Q: How can a nanobody grip a mostly helical surface where oily side chains, which favor burial, lie beside charged ones, which need water or a polar partner? The target is an anti-sigma factor antagonist from Bacteroidota.

Target sequence: MINTEKRGRIEIVSLTESKLNALTAETFREEVTLLFSENNSRVIINLTGVDYIDSTGFGALLSLLRVAKNNYGMLKLCSPEEPVKKIFSTLHLDSIFEIYSNLDECLKSFS

Starting nanobody: QVQLQESGGGLVQPGGSLRLSCAASGTIGEDNMMGWYRQAPGKERELVASIVSGISTNYAESVEGRFTISRDNVKNTLYLQMNSLKPEDTAMYYCRDLNRDSWGQGTQVTVSS

A: It has to cover the oily patch while satisfying the polar groups around it. All structures and binding effects here are computed, not measured. Numbering runs sequentially along each chain, with no antibody scheme. Edits are always in the binder, and each variant is compared with the parent, the best design so far.

Q: What does N32F do in CDR1?

A: Predicted binding is weaker. N32 has no steady contact with the target, and with phenylalanine the complex cannot be placed reliably, so contacts offer no explanation.

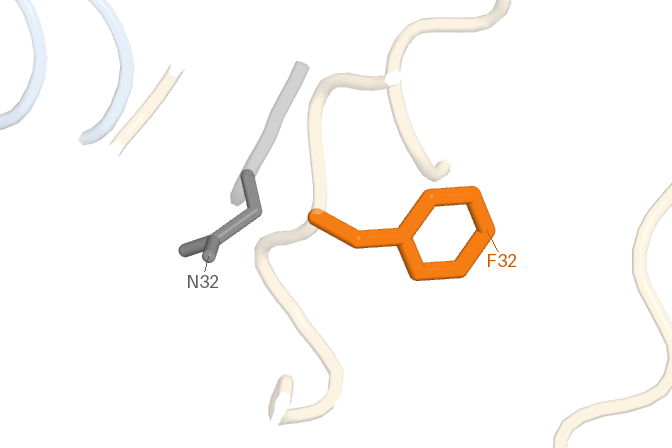
N32F, with no target residue near enough to draw; close-ups show old side chains in gray, new ones in orange and target residues in blue. These views use one predicted model apiece and draw its polar contacts as dashes; a bond that most other predictions lack is treated as absent in the text.

Q: And L98F, in CDR3?

A: Predicted affinity is higher, and this variant becomes the parent. L98 only grazes target F58 and L91, whereas F98 rests against L91. The larger ring probably reaches oily surface that leucine leaves uncovered.

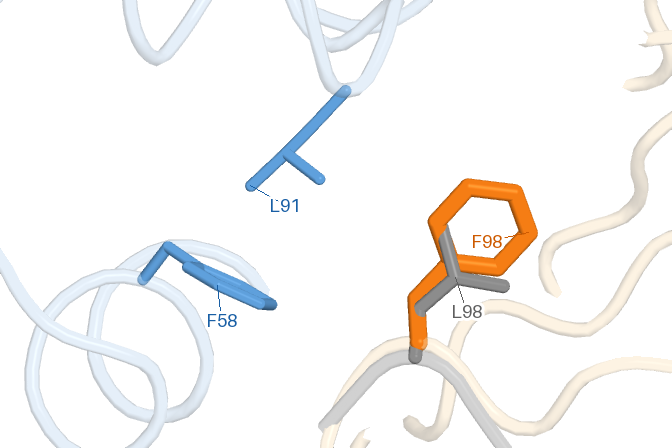
L98F beside target F58 and L91.

Q: What about N32F with F98 in place?

A: Predicted binding is much weaker. Again, a residue with no steady contact is replaced and the binder's placement becomes uncertain.

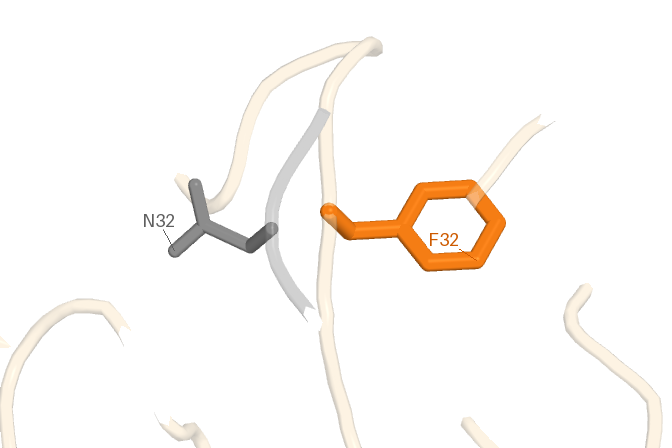
N32F laid onto the parent's pose, with no target residue near enough to draw.

Q: How does D31Y fare in CDR1?

A: It gives far lower predicted affinity. D31 lies against target S63 and R66 and forms a salt bridge with the arginine. Tyrosine removes the charge and adds bulk, either of which might explain why no dependable pose emerges.

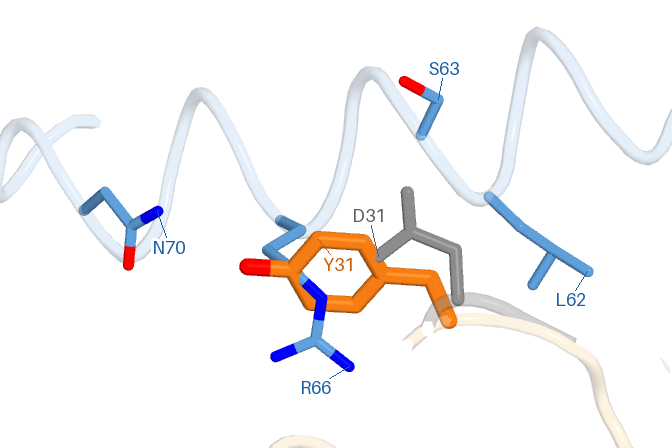
D31Y on the parent's pose, near target L62, S63, R66 and N70.

Q: Suppose N32F and M33W are made together.

A: Predicted binding is much stronger, and both are carried forward. M33 touches target H92 and I96; in a shifted pose, W33 spreads across target F58, G59, L62, L91 and L93. Its broad ring plausibly suits this oily patch, where glycine leaves room for a close approach.

The F32 backbone now hydrogen-bonds to target R66, as does binder S53 through an added bond, while binder E30 loses its hold on that arginine. Binder L47 and V52 gain contact with target L91 and L62, respectively. This variant alone cannot divide the credit between the edits.

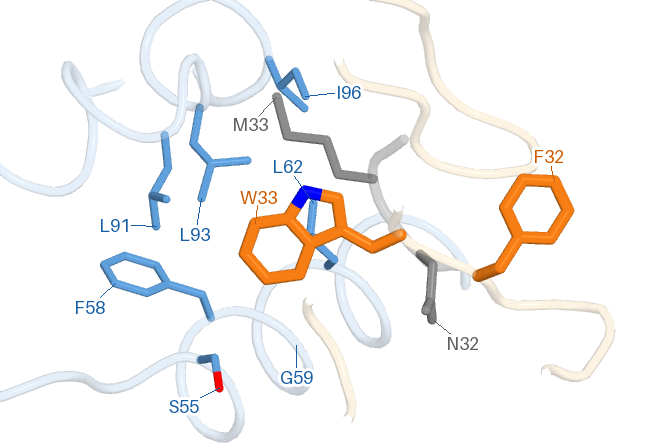
M33W and N32F, with target S55, F58, G59, L62, L91, L93 and I96.

Q: What comes of S53E in CDR2 with N99T in CDR3?

A: Predicted affinity drops. E53 keeps the backbone hydrogen bond to target R66 but loses serine's additional one, and gains no salt bridge. Position 99 trades a glancing contact with target G59 for equally faint ones with S55 and T56. The lost bond may matter, though the edits are not separated.

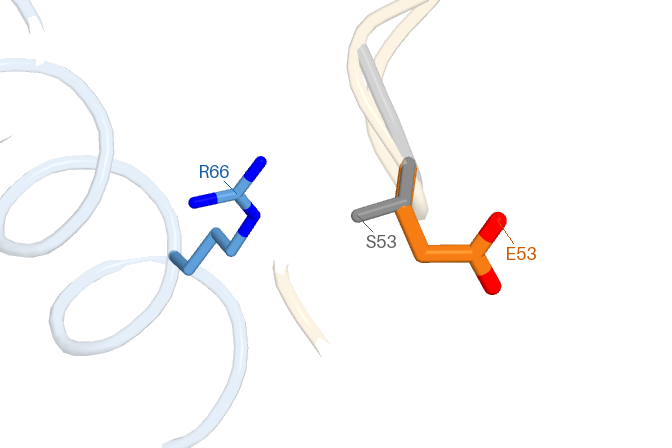
S53E beside target R66.

Q: What happens with W33I?

A: Predicted binding weakens sharply. Tryptophan's contacts across the oily patch give way to an unresolved pose. Isoleucine is hydrophobic too, so the ring's size and shape seem to count.

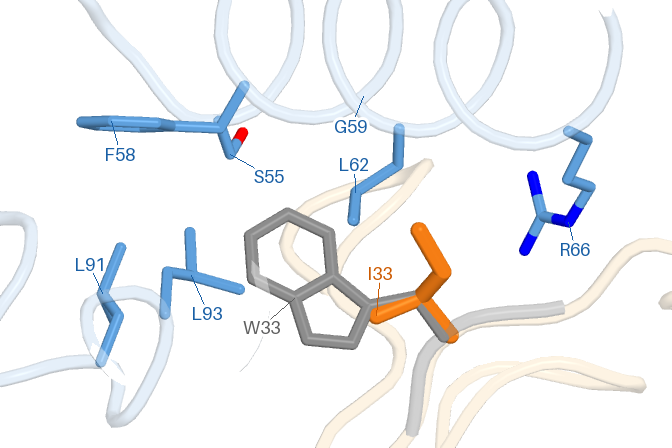
W33I on the parent's pose, facing target residues including F58, G59, L62, L91 and L93.

Q: And D31Y paired with S53D?

A: Predicted affinity is much lower. In the parent, D31 forms a salt bridge with target R66 and S53 hydrogen-bonds to it. Both partners change at once and no trustworthy pose remains, so neither edit can be singled out.

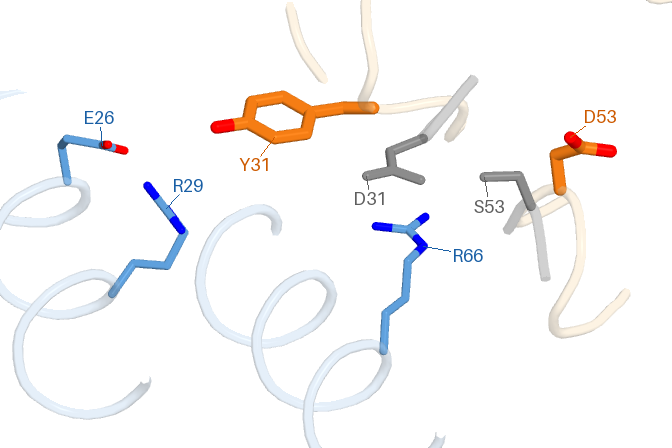
D31Y and S53D on the parent's pose, with target E26, R29 and R66.

Q: What is the effect of S50P in CDR2?

A: Much weaker predicted binding. S50 only brushes target L91 and H92, so its contacts hardly explain why the pose becomes uncertain. Proline may distort the strand leading into the loop.

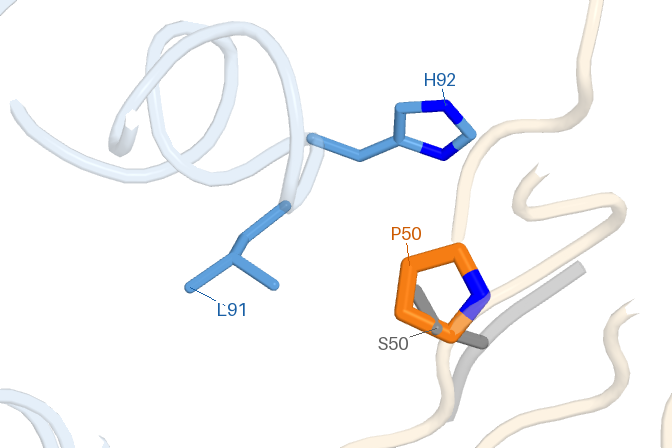
S50P on the parent's pose, near target L91 and H92.

Q: How about N58Q in CDR2 with D101H in CDR3?

A: Predicted affinity falls steeply. Binder N58 lies against target H92 and I96 and hydrogen-bonds to S95, while D101 skims target S55. The variant docks differently, with Q58 at target L34 and H101 at target N70. Which edit displaces it is unclear.

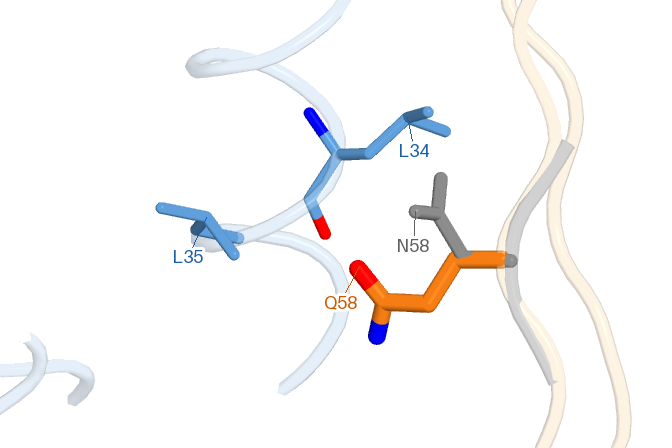
N58Q with the parent laid onto the new pose, near target L34 and L35.

Q: Where does V52I in CDR2, together with F98L, lead?

A: To far weaker predicted binding. I52 keeps valine's contact with target L62 and adds I96, but L98 lacks phenylalanine's backbone hydrogen bond to target S55 and scarcely reaches L91. Elsewhere, binder W33, L47 and N58 lose their links to target G59, L91 and S95, respectively. This fits the earlier preference for F98, although I52 may contribute.

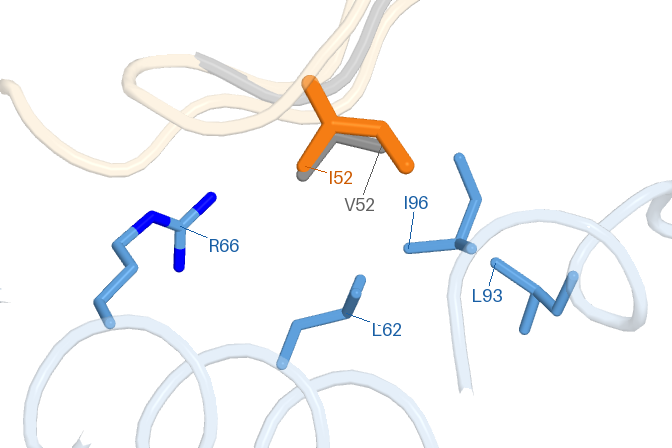
V52I with target L62, R66, L93 and I96.

Q: What do I55P and S56D do in CDR2?

A: Predicted affinity is far lower. Binder I55 leans on target L65 and R66, and S56 just reaches I96; the variant has no reliable placement. Proline could bend the loop, or aspartate could be poorly tolerated beside oily surface.

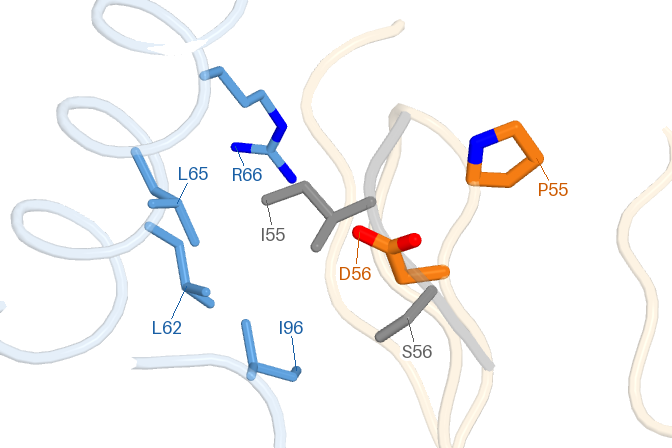
I55P and S56D on the parent's pose, with target L62, L65, R66 and I96.

Q: And N58T?

A: Predicted binding is stronger, making this the parent. T58 keeps the contacts with target H92 and I96 and hydrogen-bonds to H92 instead of S95. Threonine's hydroxyl and methyl plausibly suit neighbors that are part polar, part oily. The gain comes despite binder D31 losing its salt bridge to target R66.

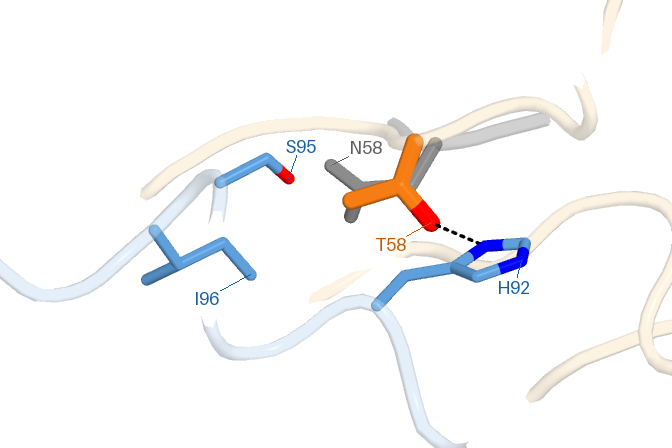
N58T among target H92, S95 and I96.

Q: What if position 32 is reverted with F32N?

A: Predicted affinity is much lower. The backbone hydrogen bond to target R66 disappears, binder W33 loses target G59, and binder S53 loses a hydrogen bond to R66. So phenylalanine helps alongside W33, although it hurts alongside M33. With no side-chain contact evident, it may work by shaping CDR1.

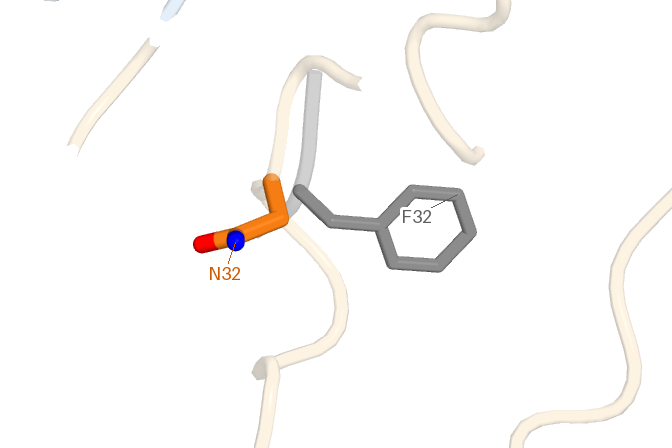
F32N, with no target residue near enough to draw.

Q: How do V52W and I55E fare together?

A: Predicted binding is far weaker. Binder V52 and I55 cover target L62, L65 and R66, and their replacements leave the pose in doubt. Tryptophan may crowd the site, and glutamate may be a poor neighbor for leucine.

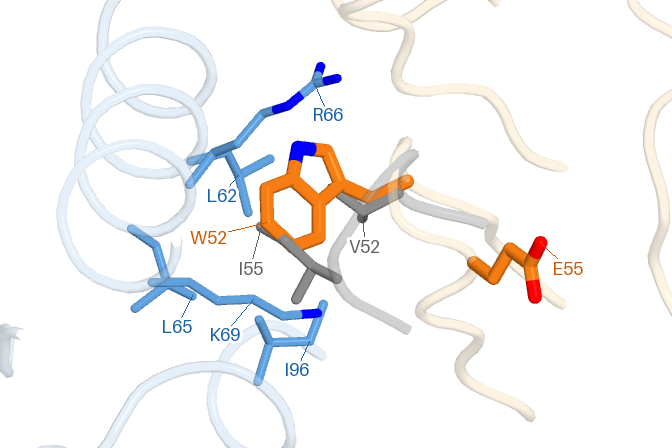
V52W and I55E with target L62, L65, R66, K69 and I96.

Q: And V52E alone?

A: There is a large drop in predicted affinity. Valine's contact with target L62 gives way to an uncertain placement. Burying a charge there is probably costly, even with target R66 nearby.

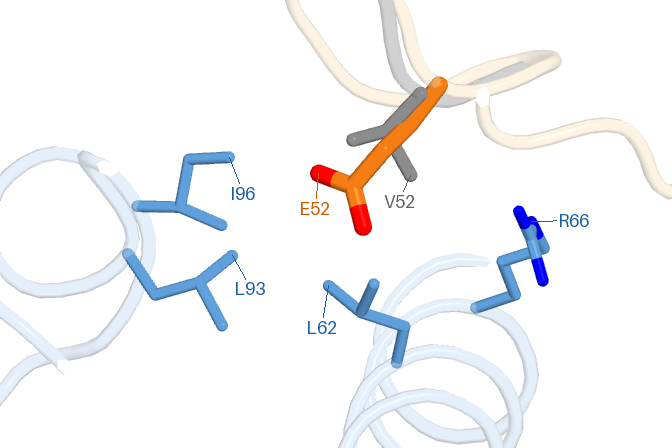
V52E on the parent's pose, near target L62, R66, L93 and I96.

Q: What does I55A do?

A: It makes predicted binding much weaker, with no dependable pose. Alanine is probably too short to replace isoleucine's contact with target L65 and R66.

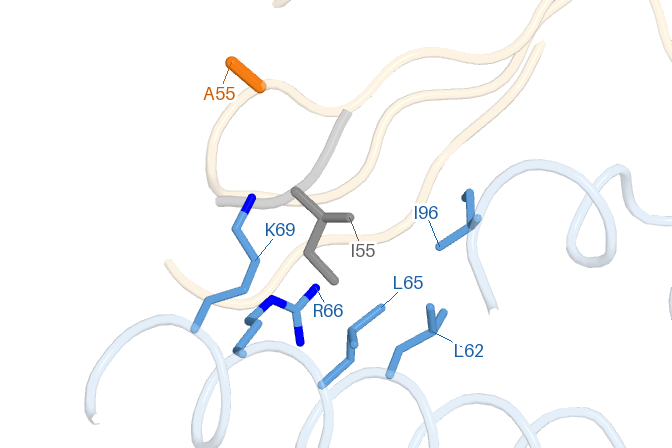
I55A on the parent's pose, with target L62, L65, R66, K69 and I96.

Q: What about I55V with N99D?

A: Predicted affinity is far lower. V55 only skims target L65, R66, K69 and I96, and D99 loses asparagine's faint touch on target G59. The looser fit agrees with the alanine result, but the new charge could share the blame.

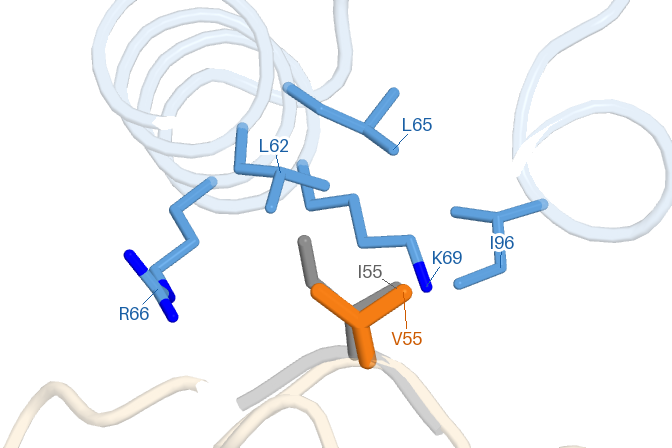
I55V near target L62, L65, R66, K69 and I96.

Q: Which design is best overall?

A: The one carrying N32F, M33W, N58T and L98F. Its predicted binding is much stronger than the starting nanobody's, and its interface is modelled with confidence.

Its sequence is: QVQLQESGGGLVQPGGSLRLSCAASGTIGEDFWMGWYRQAPGKERELVASIVSGISTTYAESVEGRFTISRDNVKNTLYLQMNSLKPEDTAMYYCRDFNRDSWGQGTQVTVSS

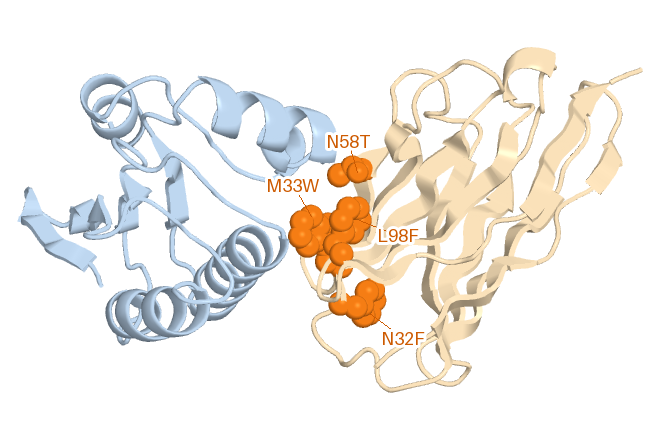
The final complex, with the target pale blue, the binder pale orange and side chains that differ from the start as orange spheres.

Q: What does this target want from a binder?

A: The predictions favor aromatic cover for its oily patch: binder W33 across target F58, G59, L62, L91 and L93, supported by F32, with F98 against target L91. Around these, they favor branched hydrophobic side chains, with binder V52 at target L62, I55 at target L65 and R66, and framework L47 at target L91 and H92.

At the polar rim, they favor a small hydroxyl-bearing residue, T58, beside target H92. Target R66 takes hydrogen bonds from the F32 backbone and S53, and target K69 from the binder's G54 backbone; salt bridges to R66 appear dispensable.

They disfavor shrinking binder positions 33 or 55, a charge at 52, tyrosine at 31, proline at 50, and F32 while methionine remains at 33.